# Supplementary Note: Sequence changes in a minibinder against a Paenibacillus universal stress protein

The target was a universal stress protein from Paenibacillus; the sequence used may be a single domain of it. The binder was a 66-residue minibinder.

Target sequence: MFTRILVAYDGSELSQRALAKAKELAGESNAKLDVVHVLHHPVVVIGEAVVSPPRSYEEEYIQHAQSLIDQAKREIAGLPEAKASLLQGQPADSVLDYAGEIGADLIVIGSRGLSGLNEWVLGSVSHHVVQHARIPVLVIK

Starting binder sequence: MTKAILKLLEIYRDLAENGDVEAVASNEDDGLYVFINEDVSESRVPSEVEVDGRRYRVRPVKIPRQ

A model of the two together, with the target as the first chain:
Amino acid sequence: MFTRILVAYDGSELSQRALAKAKELAGESNAKLDVVHVLHHPVVVIGEAVVSPPRSYEEEYIQHAQSLIDQAKREIAGLPEAKASLLQGQPADSVLDYAGEIGADLIVIGSRGLSGLNEWVLGSVSHHVVQHARIPVLVIK
Amino acid sequence: MTKAILKLLEIYRDLAENGDVEAVASNEDDGLYVFINEDVSESRVPSEVEVDGRRYRVRPVKIPRQ
């Protein structure tokens, strides 16, 4: 029986399906549900130099990430044991690290693999999570 | 389908101790899938799960190592 489910969310259609399925699983299992979005800060390359973007761009990325969390919060509003959190860092590593931090026993994540009609193609984040998680992973297409 | 996914995940939890199964997967057609490494025989995973008198087909999917 699962007790704490972590779902990765980026606002895409696949992540919305993943969240919807995670809500169903949490309800059926009476599990806690955590929704996370990972903000991955862009860098700008000028020649061989790597520089941080201007502060105004950074504020826009943070505002967008918060709007995704607000969307997630609206989706889970009817679930008393659910919350949404914004993380910063490398997406797949942050999901894996956070799962360990909160004691999650299931990760739910959307697939990116829609190029093959009957085949699964994982995006880089979902592939990394599937390959490196130490707890069960459910992939939603 | 939700109960079938949960049952498969419990089975997966046991199989993952041996490193044979990487993930469970589901899609809009209510299809159930199990992701396995390329070197794992497809015969090592269940071909179905049964919940509340209904049988759900399970298909293996091989995924490449990074």
């Amino acid at each position: 029986m699962f007790t704490r489910i972590l779902v990765a969310y980026d606002g895409s259609e696949l992540s919305q399906r993943a969240l919807a399925k995670a809500k169903e699983l949490a309800g059926e299992s009476n599990a806690k549900l955590d929704v996370v979005h990972v903000l991955h800060h862009p860098v700008v390359v000028i020649g061989e130099a790597v520089v941080s973007p201007p502060r105004s761009y950074e504020e826009e990325y943070i505002q967008h990430a918060q709007s995704l969390i607000d969307q997630a919060k609206r989706e889970i509003a009817g679930l008393p044991e659910a919350k949404a959190s914004l993380l910063q860092g490398q997406p797949a590593d942050s999901v894996l690290d956070y799962a360990g931090e909160i004691g999650a026993d299931l990760i739910v994540i959307g697939s990116r693999g829609l190029s093959g009609l009957n085949e699964w193609v994982l995006g880089s984040v979902s592939h990394h999570v599937v390959q490196h998680a130490r707890i069960p992973v459910l992939v939603i297409k | 389908m939700t109960k079938a996914i949960l049952k498969l995940l419990e089975i997966y939890r046991d199989l993952a101790e041996n490193g044979d199964v990487e993930a469970v997967a589901s899609n809009e057609d209510d299809g159930l899938y199990v992701f396995i490494n390329e070197d794992v025989s497809e015969s090592r995973v269940p071909s179905e799960v049964e919940v509340d008198g209904r049988r759900y087909r399970v298909r293996p999917v091989k995924i490449p190592r990074q």

All structures and binding effects described here were computed, not measured, and any of them could be wrong.

The site combined a target helix (K21, E24, L25, E28), a target strand (V137 to I140) and nearby loops that carried F2, W120 and P136. In the starting design, the binder's first helix lay against the target helix, F2 and P136. Its first strand paired backbone to backbone with the target strand, and Y33 and F35 on its second strand packed against W120. Each mutant below was compared with the best design so far, called the parent.

## 1. A to F at position 16, R to I at position 44

A16, late in the binder's first helix, had no steady contact with the target, and neither did R44, in a loop. Swapping in both edits was predicted to leave the binder a stronger binder of the target, so this mutant became the parent. F16 now packed on target I135 and P136, while I44 still touched nothing steadily. The likely reason is the new nonpolar contact made by the aromatic ring, although the edits were not tested apart.

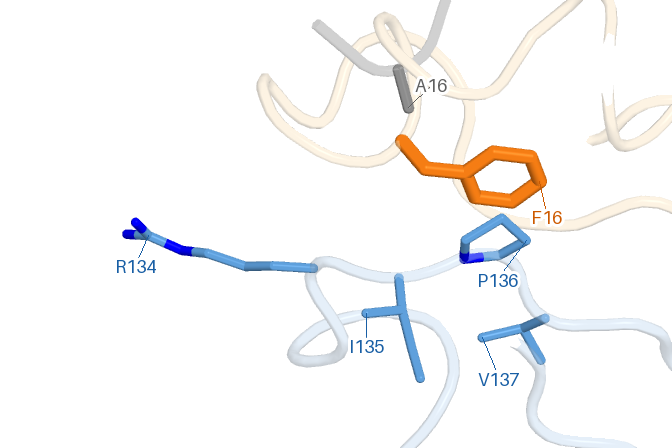
Close-up of A to F at position 16, with the old side chain in gray, the new one in orange and target residues R134, I135, P136 and V137 in blue. In every panel, a dashed line is a polar contact in that particular model; the text goes by what most predictions agree on, which may be fewer bonds.

## 2. T to V at position 2, L to E at position 9

Both residues sat in the first helix. T2 hydrogen-bonded to target E24 and packed on E24, L25 and E28; L9 packed on target F2 and L106. Carrying these edits, the binder was predicted to bind far worse than the parent, which was kept. The model gave no trustworthy placement for the mutant, so its contacts cannot be read. Chemically, valine cannot make threonine's side-chain hydrogen bond, and glutamate brings charge to a nonpolar spot; either could have contributed.

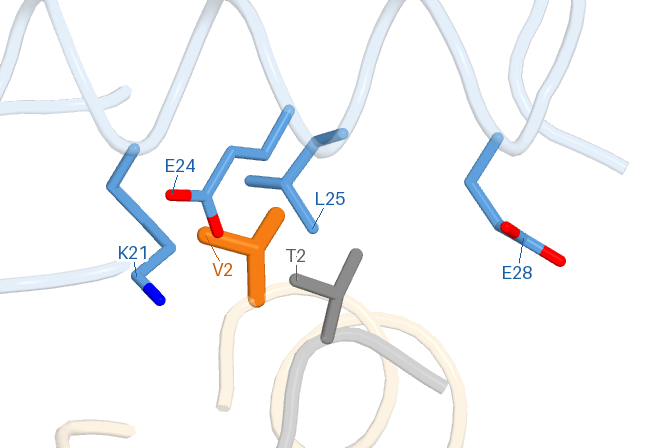
Close-up of T to V at position 2, laid onto the earlier design's pose, with target residues K21, E24, L25 and E28.

## 3. T to F at position 2, V to A at position 24

T2 again started with its hydrogen bond to target E24 and its packing on the target helix. V24, in the first strand, paired through its backbone with target V137 and V139 and packed on L138. Scoring of the two edits placed the mutant far below the parent in predicted binding, and the parent stayed. F2 of the binder made only slight contact with target E24 and L25, and A24 kept the backbone pairing but lost the packing on L138. Phenylalanine has no group to replace threonine's hydrogen bond, and alanine offers less nonpolar surface than valine; the two losses cannot be separated.

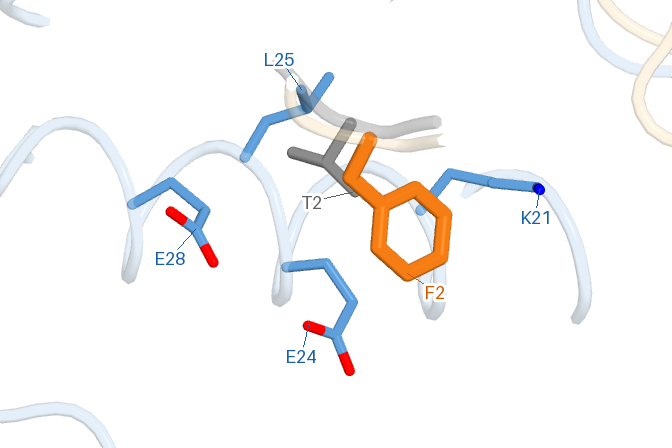
Close-up of T to F at position 2, with target residues K21, E24, L25 and E28.

## 4. F to A at position 16, N to E at position 27

F16 packed on target I135 and P136, and N27, at the end of the first strand, packed on target K141. With both edits in place, the binder was predicted to underperform the parent, which was carried on. A16 had no steady contact. E27 still packed on K141 and added a salt bridge to it, as opposite charges allow. That gain apparently did not make up for the lost aromatic contact.

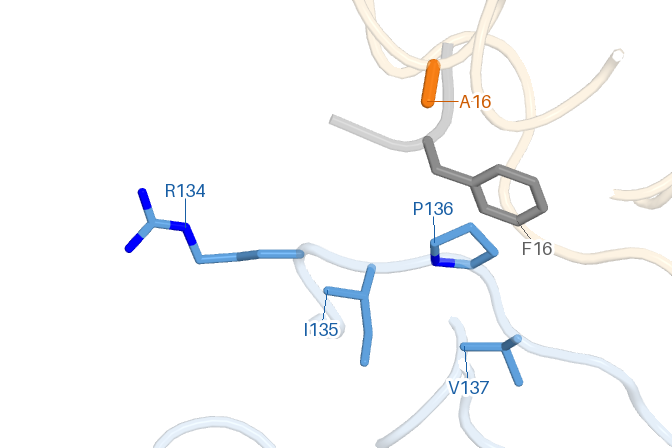
Close-up of F to A at position 16, with target residues R134, I135, P136 and V137.

## 5. L to Q at position 9, V to I at position 24

L9 packed on target F2 and L106, while V24 packed on L138 and paired with the target strand. Swapping in these edits was predicted to leave a far weaker binder of the target, and the parent did not change. No reliable pose emerged, so the new contacts are unknown. Glutamine's polar side chain is a poor match for the nonpolar surroundings of L9, which may be part of the explanation.

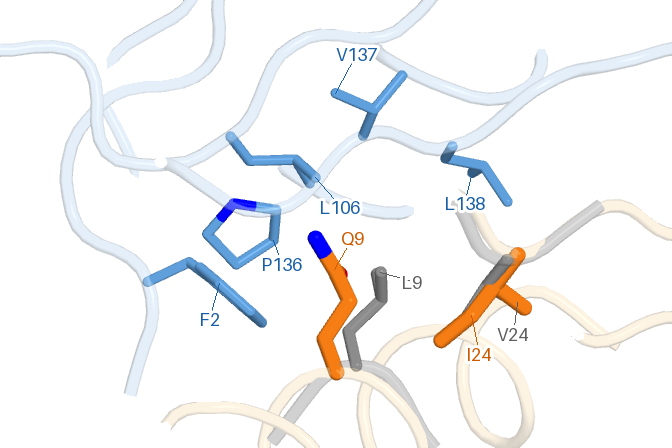
Close-up of L to Q at position 9 and V to I at position 24, laid onto the earlier design's pose, with target residues F2, L106, P136, V137 and L138.

## 6. K to Q at position 3, F to N at position 16

K3, near the start of the first helix, packed on target E28 and formed a salt bridge with it; F16 packed on target I135 and P136. Carrying both edits, the binder was predicted to bind worse than the parent, which was retained. Q3 kept its packing on E28 and exchanged the salt bridge for a hydrogen bond. N16 had no steady contact, although binder Y12 and R13 now packed on P136. Asparagine is smaller and more polar than phenylalanine, which probably suited this nonpolar patch less well.

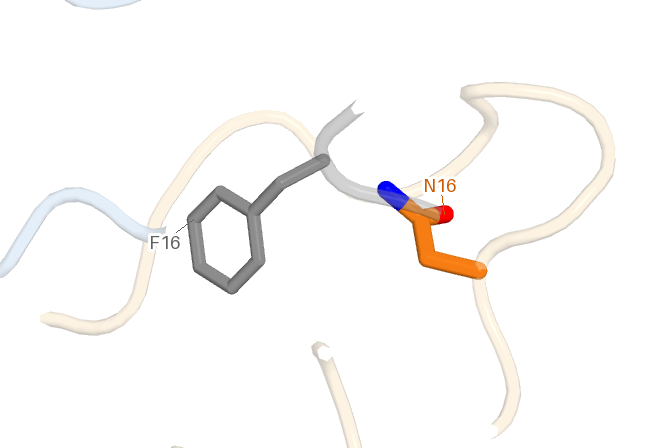
Close-up of F to N at position 16, with the old binder laid onto the new pose and no target residue near enough to be drawn.

## 7. F to Y at position 16, S to K at position 26

F16 packed on target I135 and P136. S26, in the first strand, paired through its backbone with target V139 and K141. Scoring of this pair placed the mutant far below the parent in predicted binding, so the parent stood. Y16 kept both of its contacts, and K26 kept the backbone pairing while also packing on target K21. The whole pose shifted, however, and K3 lost its salt bridge with target E28. Bringing a second positive charge close to K21 may have been unfavorable.

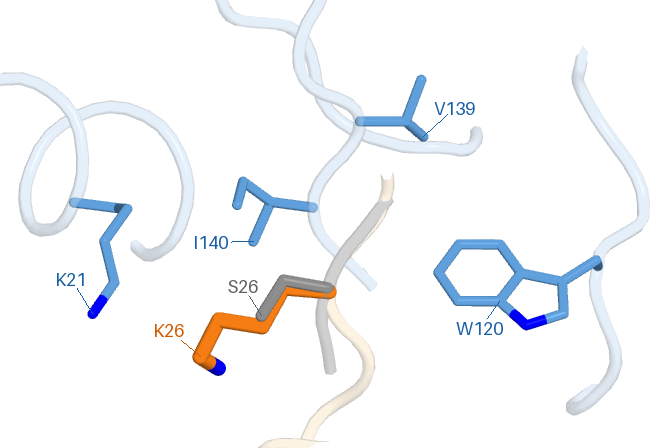
Close-up of S to K at position 26, with target residues K21, W120, V139 and I140.

## 8. E to Y at position 22, N to D at position 27

E22, at the start of the first strand, packed on target V130, and N27 packed on target K141. With these edits in place, the binder was predicted to outperform the parent, and it became the new parent. Y22 packed on both V130 and Q131, and D27 still packed on K141. Tyrosine's larger aromatic surface is a plausible source of the gain, and an acid beside a lysine is also reasonable, but the edits came together and neither can be credited alone.

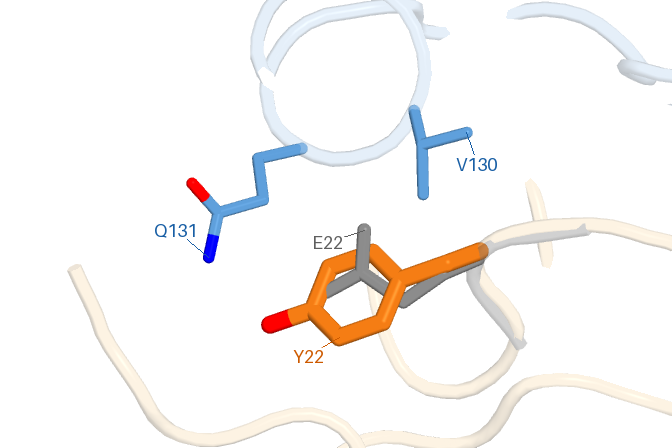
Close-up of E to Y at position 22, with target residues V130 and Q131.

## 9. L to I at position 9, A to V at position 25

L9 packed on target F2 and L106; A25, in the middle of the first strand, packed on target W120 and V139. Swapping in both edits was predicted to leave a far weaker binder of the target, and the parent was kept. V25 held its two contacts. I9 stayed on F2 but touched P136 in place of L106, and K3 lost its salt bridge with target E28. Isoleucine is as nonpolar as leucine, so its different shape may matter here.

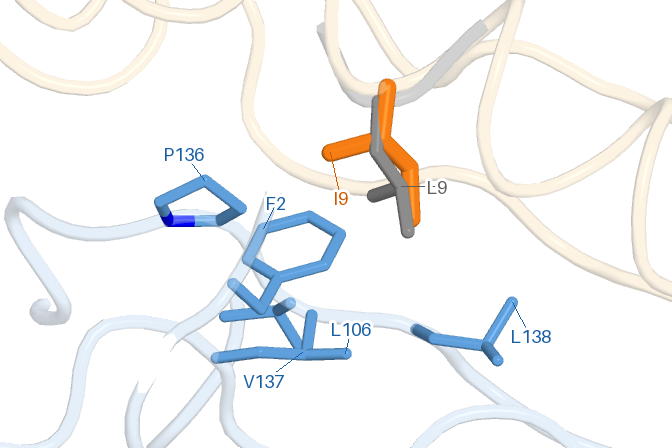
Close-up of L to I at position 9, with target residues F2, L106, P136, V137 and L138.

## 10. L to A at position 9, V to I at position 24

L9 again began on target F2 and L106, and V24 on L138 with its backbone pairing. Carrying these edits, the binder was predicted to bind far worse than the parent, which remained in place. I24 kept every contact V24 had made. A9 reached only F2, and elsewhere I5 lost target K21 and R13 lost F2. Alanine's small side chain probably left nonpolar contact unfilled.

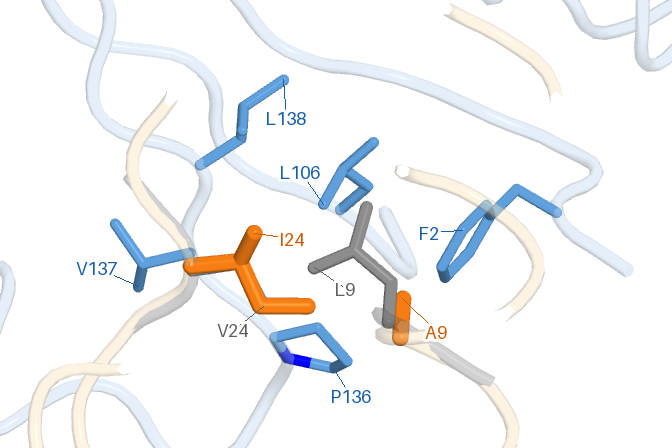
Close-up of V to I at position 24 and L to A at position 9, with target residues F2, L106, P136, V137 and L138.

## 11. R to V at position 13, A to L at position 25

R13, in the first helix, packed on target F2, and A25 packed on target W120 and V139. Scoring of the two edits placed the mutant about level with the parent in predicted binding, and the parent was not replaced. V13 only grazed P136, while L25 kept V139 and exchanged W120 for K141. Leucine's added nonpolar surface may have offset the loss of arginine's contact.

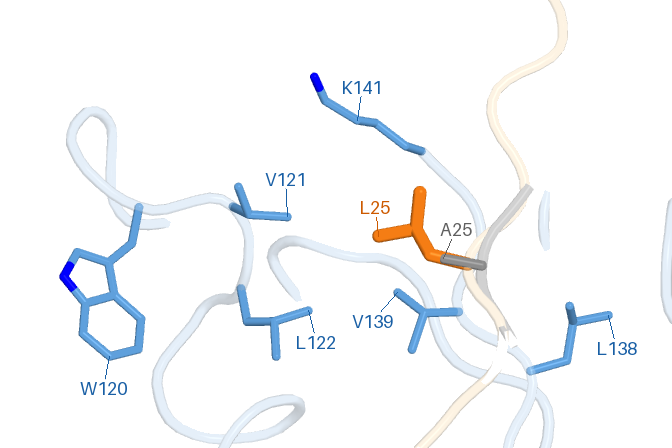
Close-up of A to L at position 25, with target residues W120, V121, L122, L138, V139 and K141.

## 12. F to W at position 16, V to E at position 24

F16 packed on target I135 and P136; V24 packed on L138 and paired with V137 and V139. With both edits in place, the binder was predicted to underperform the parent by a wide margin, so the parent continued. W16 kept P136 but lost I135. E24 retained all the contacts of V24, yet it placed a charged group against nonpolar L138, a likely cost that the contacts alone do not show.

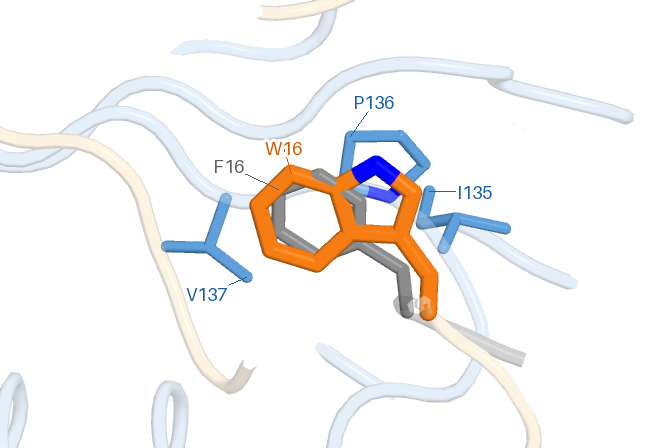
Close-up of F to W at position 16, with target residues I135, P136 and V137.

## 13. L to V at position 9, Y to F at position 33

L9 packed on target F2 and L106, and Y33, in the second strand, packed on target W120. Swapping in these edits was predicted to leave a far weaker binder of the target, and the parent was unchanged. F33 still packed on W120. V9 touched F2 and P136 but not L106, and the salt bridge from K3 to target E28 disappeared. Valine is smaller than leucine, which may explain part of the drop.

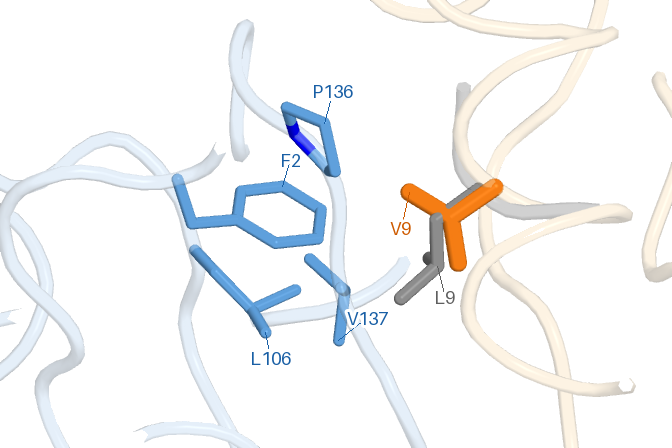
Close-up of L to V at position 9, with target residues F2, L106, P136 and V137.

## 14. A to I at position 23, Y to N at position 33

A23, in the first strand, packed on target V137, and Y33 packed on target W120. Carrying both edits, the binder was predicted to bind far worse than the parent, which was kept. N33 still met W120. I23 took up backbone pairing with V137 and V139 and packed on L138, while V24 lost its pairing with V137 and its place on L138. The bulkier residue at position 23 may have disturbed the strand's original pairing.

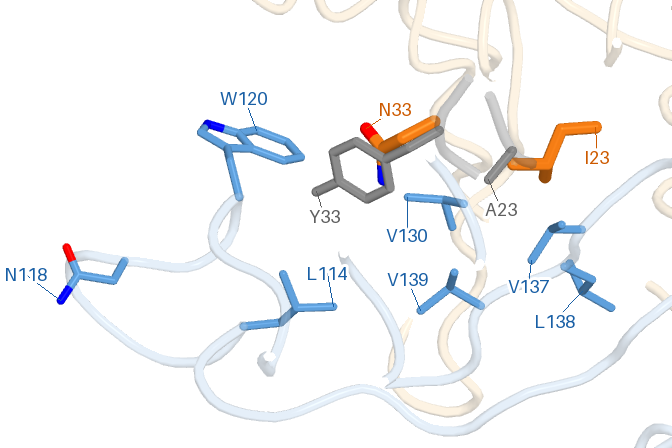
Close-up of A to I at position 23 and Y to N at position 33, with target residues L114, N118, W120, V130, V137, L138 and V139.

## 15. K to R at position 3, Q to Y at position 66

K3 packed on target E28 and formed a salt bridge with it; Q66, at the binder's C-terminus, packed on target H132. Scoring of this pair placed the mutant about level with the parent in predicted binding, and the parent stayed. R3 preserved both interactions, as its matching positive charge would suggest. Y66 packed on Q131 as well as H132, with no clear predicted benefit.

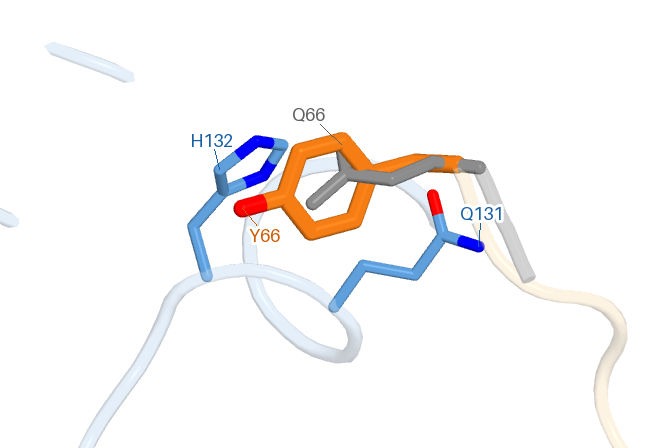
Close-up of Q to Y at position 66, with target residues Q131 and H132.

## 16. L to G at position 6, F to I at position 16

L6, in the first helix, packed on target F2, L25 and E28, and F16 packed on I135 and P136. With these edits in place, the binder was predicted to underperform the parent, which was carried on. I16 kept both contacts, but G6 made only slight contact with F2 and L25. Glycine has no side chain to fill leucine's place, a probable contributor to the loss.

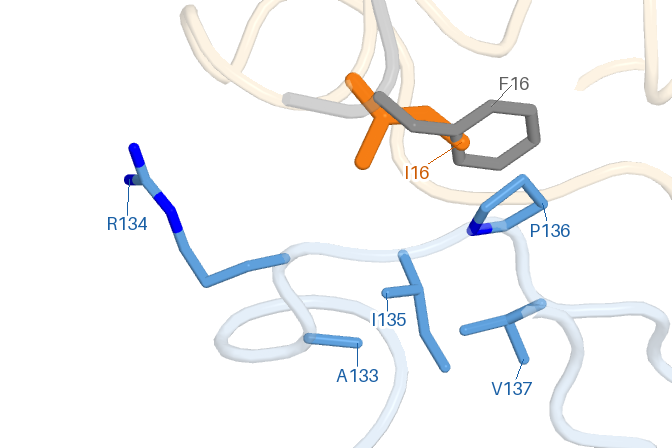
Close-up of F to I at position 16, with target residues A133, R134, I135, P136 and V137.

## 17. K to S at position 3, E to K at position 17

K3 held its salt bridge and packing on target E28, while E17, late in the first helix, lay only lightly against target R134. Swapping in both edits was predicted to leave an about equally good binder of the target, and the parent was not replaced. S3 hydrogen-bonded to E28, K17 still only brushed R134, and binder E28 gained a salt bridge with target R17. These polar gains may have balanced the lost salt bridge.

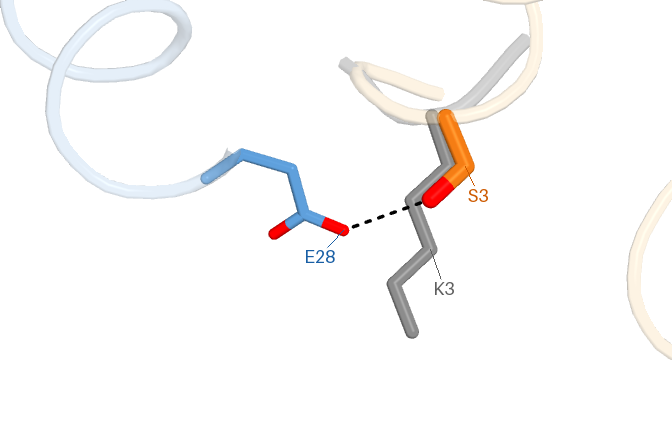
Close-up of K to S at position 3, with target residue E28.

## 18. A to K at position 23, D to L at position 30

A23 packed on target V137, and D30, in the second strand, made slight contact with target L114 and N118. Carrying these edits, the binder was predicted to bind far worse than the parent, which therefore stood. K23 packed on V130, V137 and V139, but L30 had no steady contact and Y22 lost Q131. More contacts did not mean a better prediction: a charged lysine among three valines is a likely mismatch.

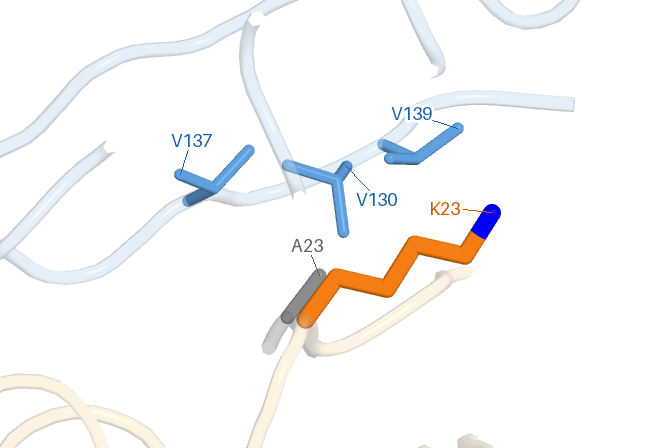
Close-up of A to K at position 23, with target residues V130, V137 and V139.

## The final design

The best design was the mutant carrying Y22 and D27 on top of F16 and I44, and it was predicted to bind far better than the starting design.

Final binder sequence: MTKAILKLLEIYRDLFENGDVYAVASDEDDGLYVFINEDVSESIVPSEVEVDGRRYRVRPVKIPRQ

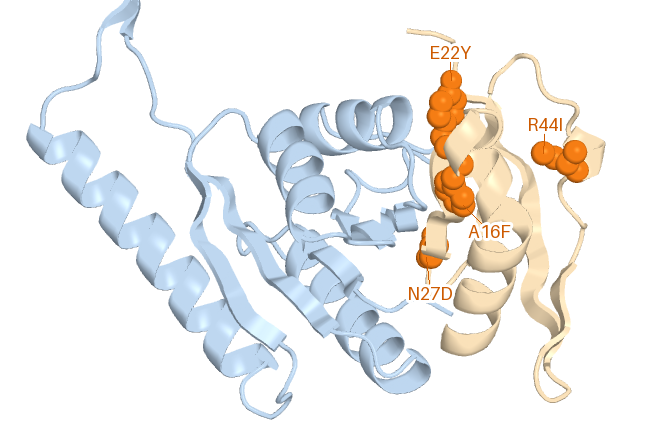
The whole final complex, with the target in pale blue, the binder in pale orange and the side chains that differ from the start as orange spheres.

## What this target wants from a binder

The predictions favor a first helix with a nonpolar face and a short polar start. Position 9 calls for leucine against target F2 and L106: E, Q, I, A and V all came in mutants predicted to be far worse, though always with a second edit. Position 16 favors phenylalanine on I135 and P136; A, N, Y, W and I all came in lower-ranked mutants, again never alone. Leucine at position 6 also looks worth keeping. Threonine at position 2 suits E24, and neither V nor F, which cannot make its hydrogen bond, appeared in a successful mutant. Position 3 is more forgiving: R and S both came in mutants level with the parent, so a salt bridge to target E28 seems helpful at most.

On the first strand, the predictions favor keeping the backbone pairing with V137, V139 and K141. Small alanine at position 23 and valine at position 24 are the safer choices, since bulk or charge at 23, and A, I or E at 24, came only in much weaker mutants. Position 25 accepted leucine in one level mutant. Tyrosine at position 22, near V130 and Q131, and aspartate at position 27, near K141, came in together, so their separate value is unknown. Y33 against W120 is best left alone, as its replacements were never tested by themselves.

The main things to avoid are polar or shortened side chains at the nonpolar helix positions, and added positive charge along the strand near K21 or the valines. A new contact or salt bridge should not be taken as proof of improvement, because several mutants gained one and were still predicted to bind less well.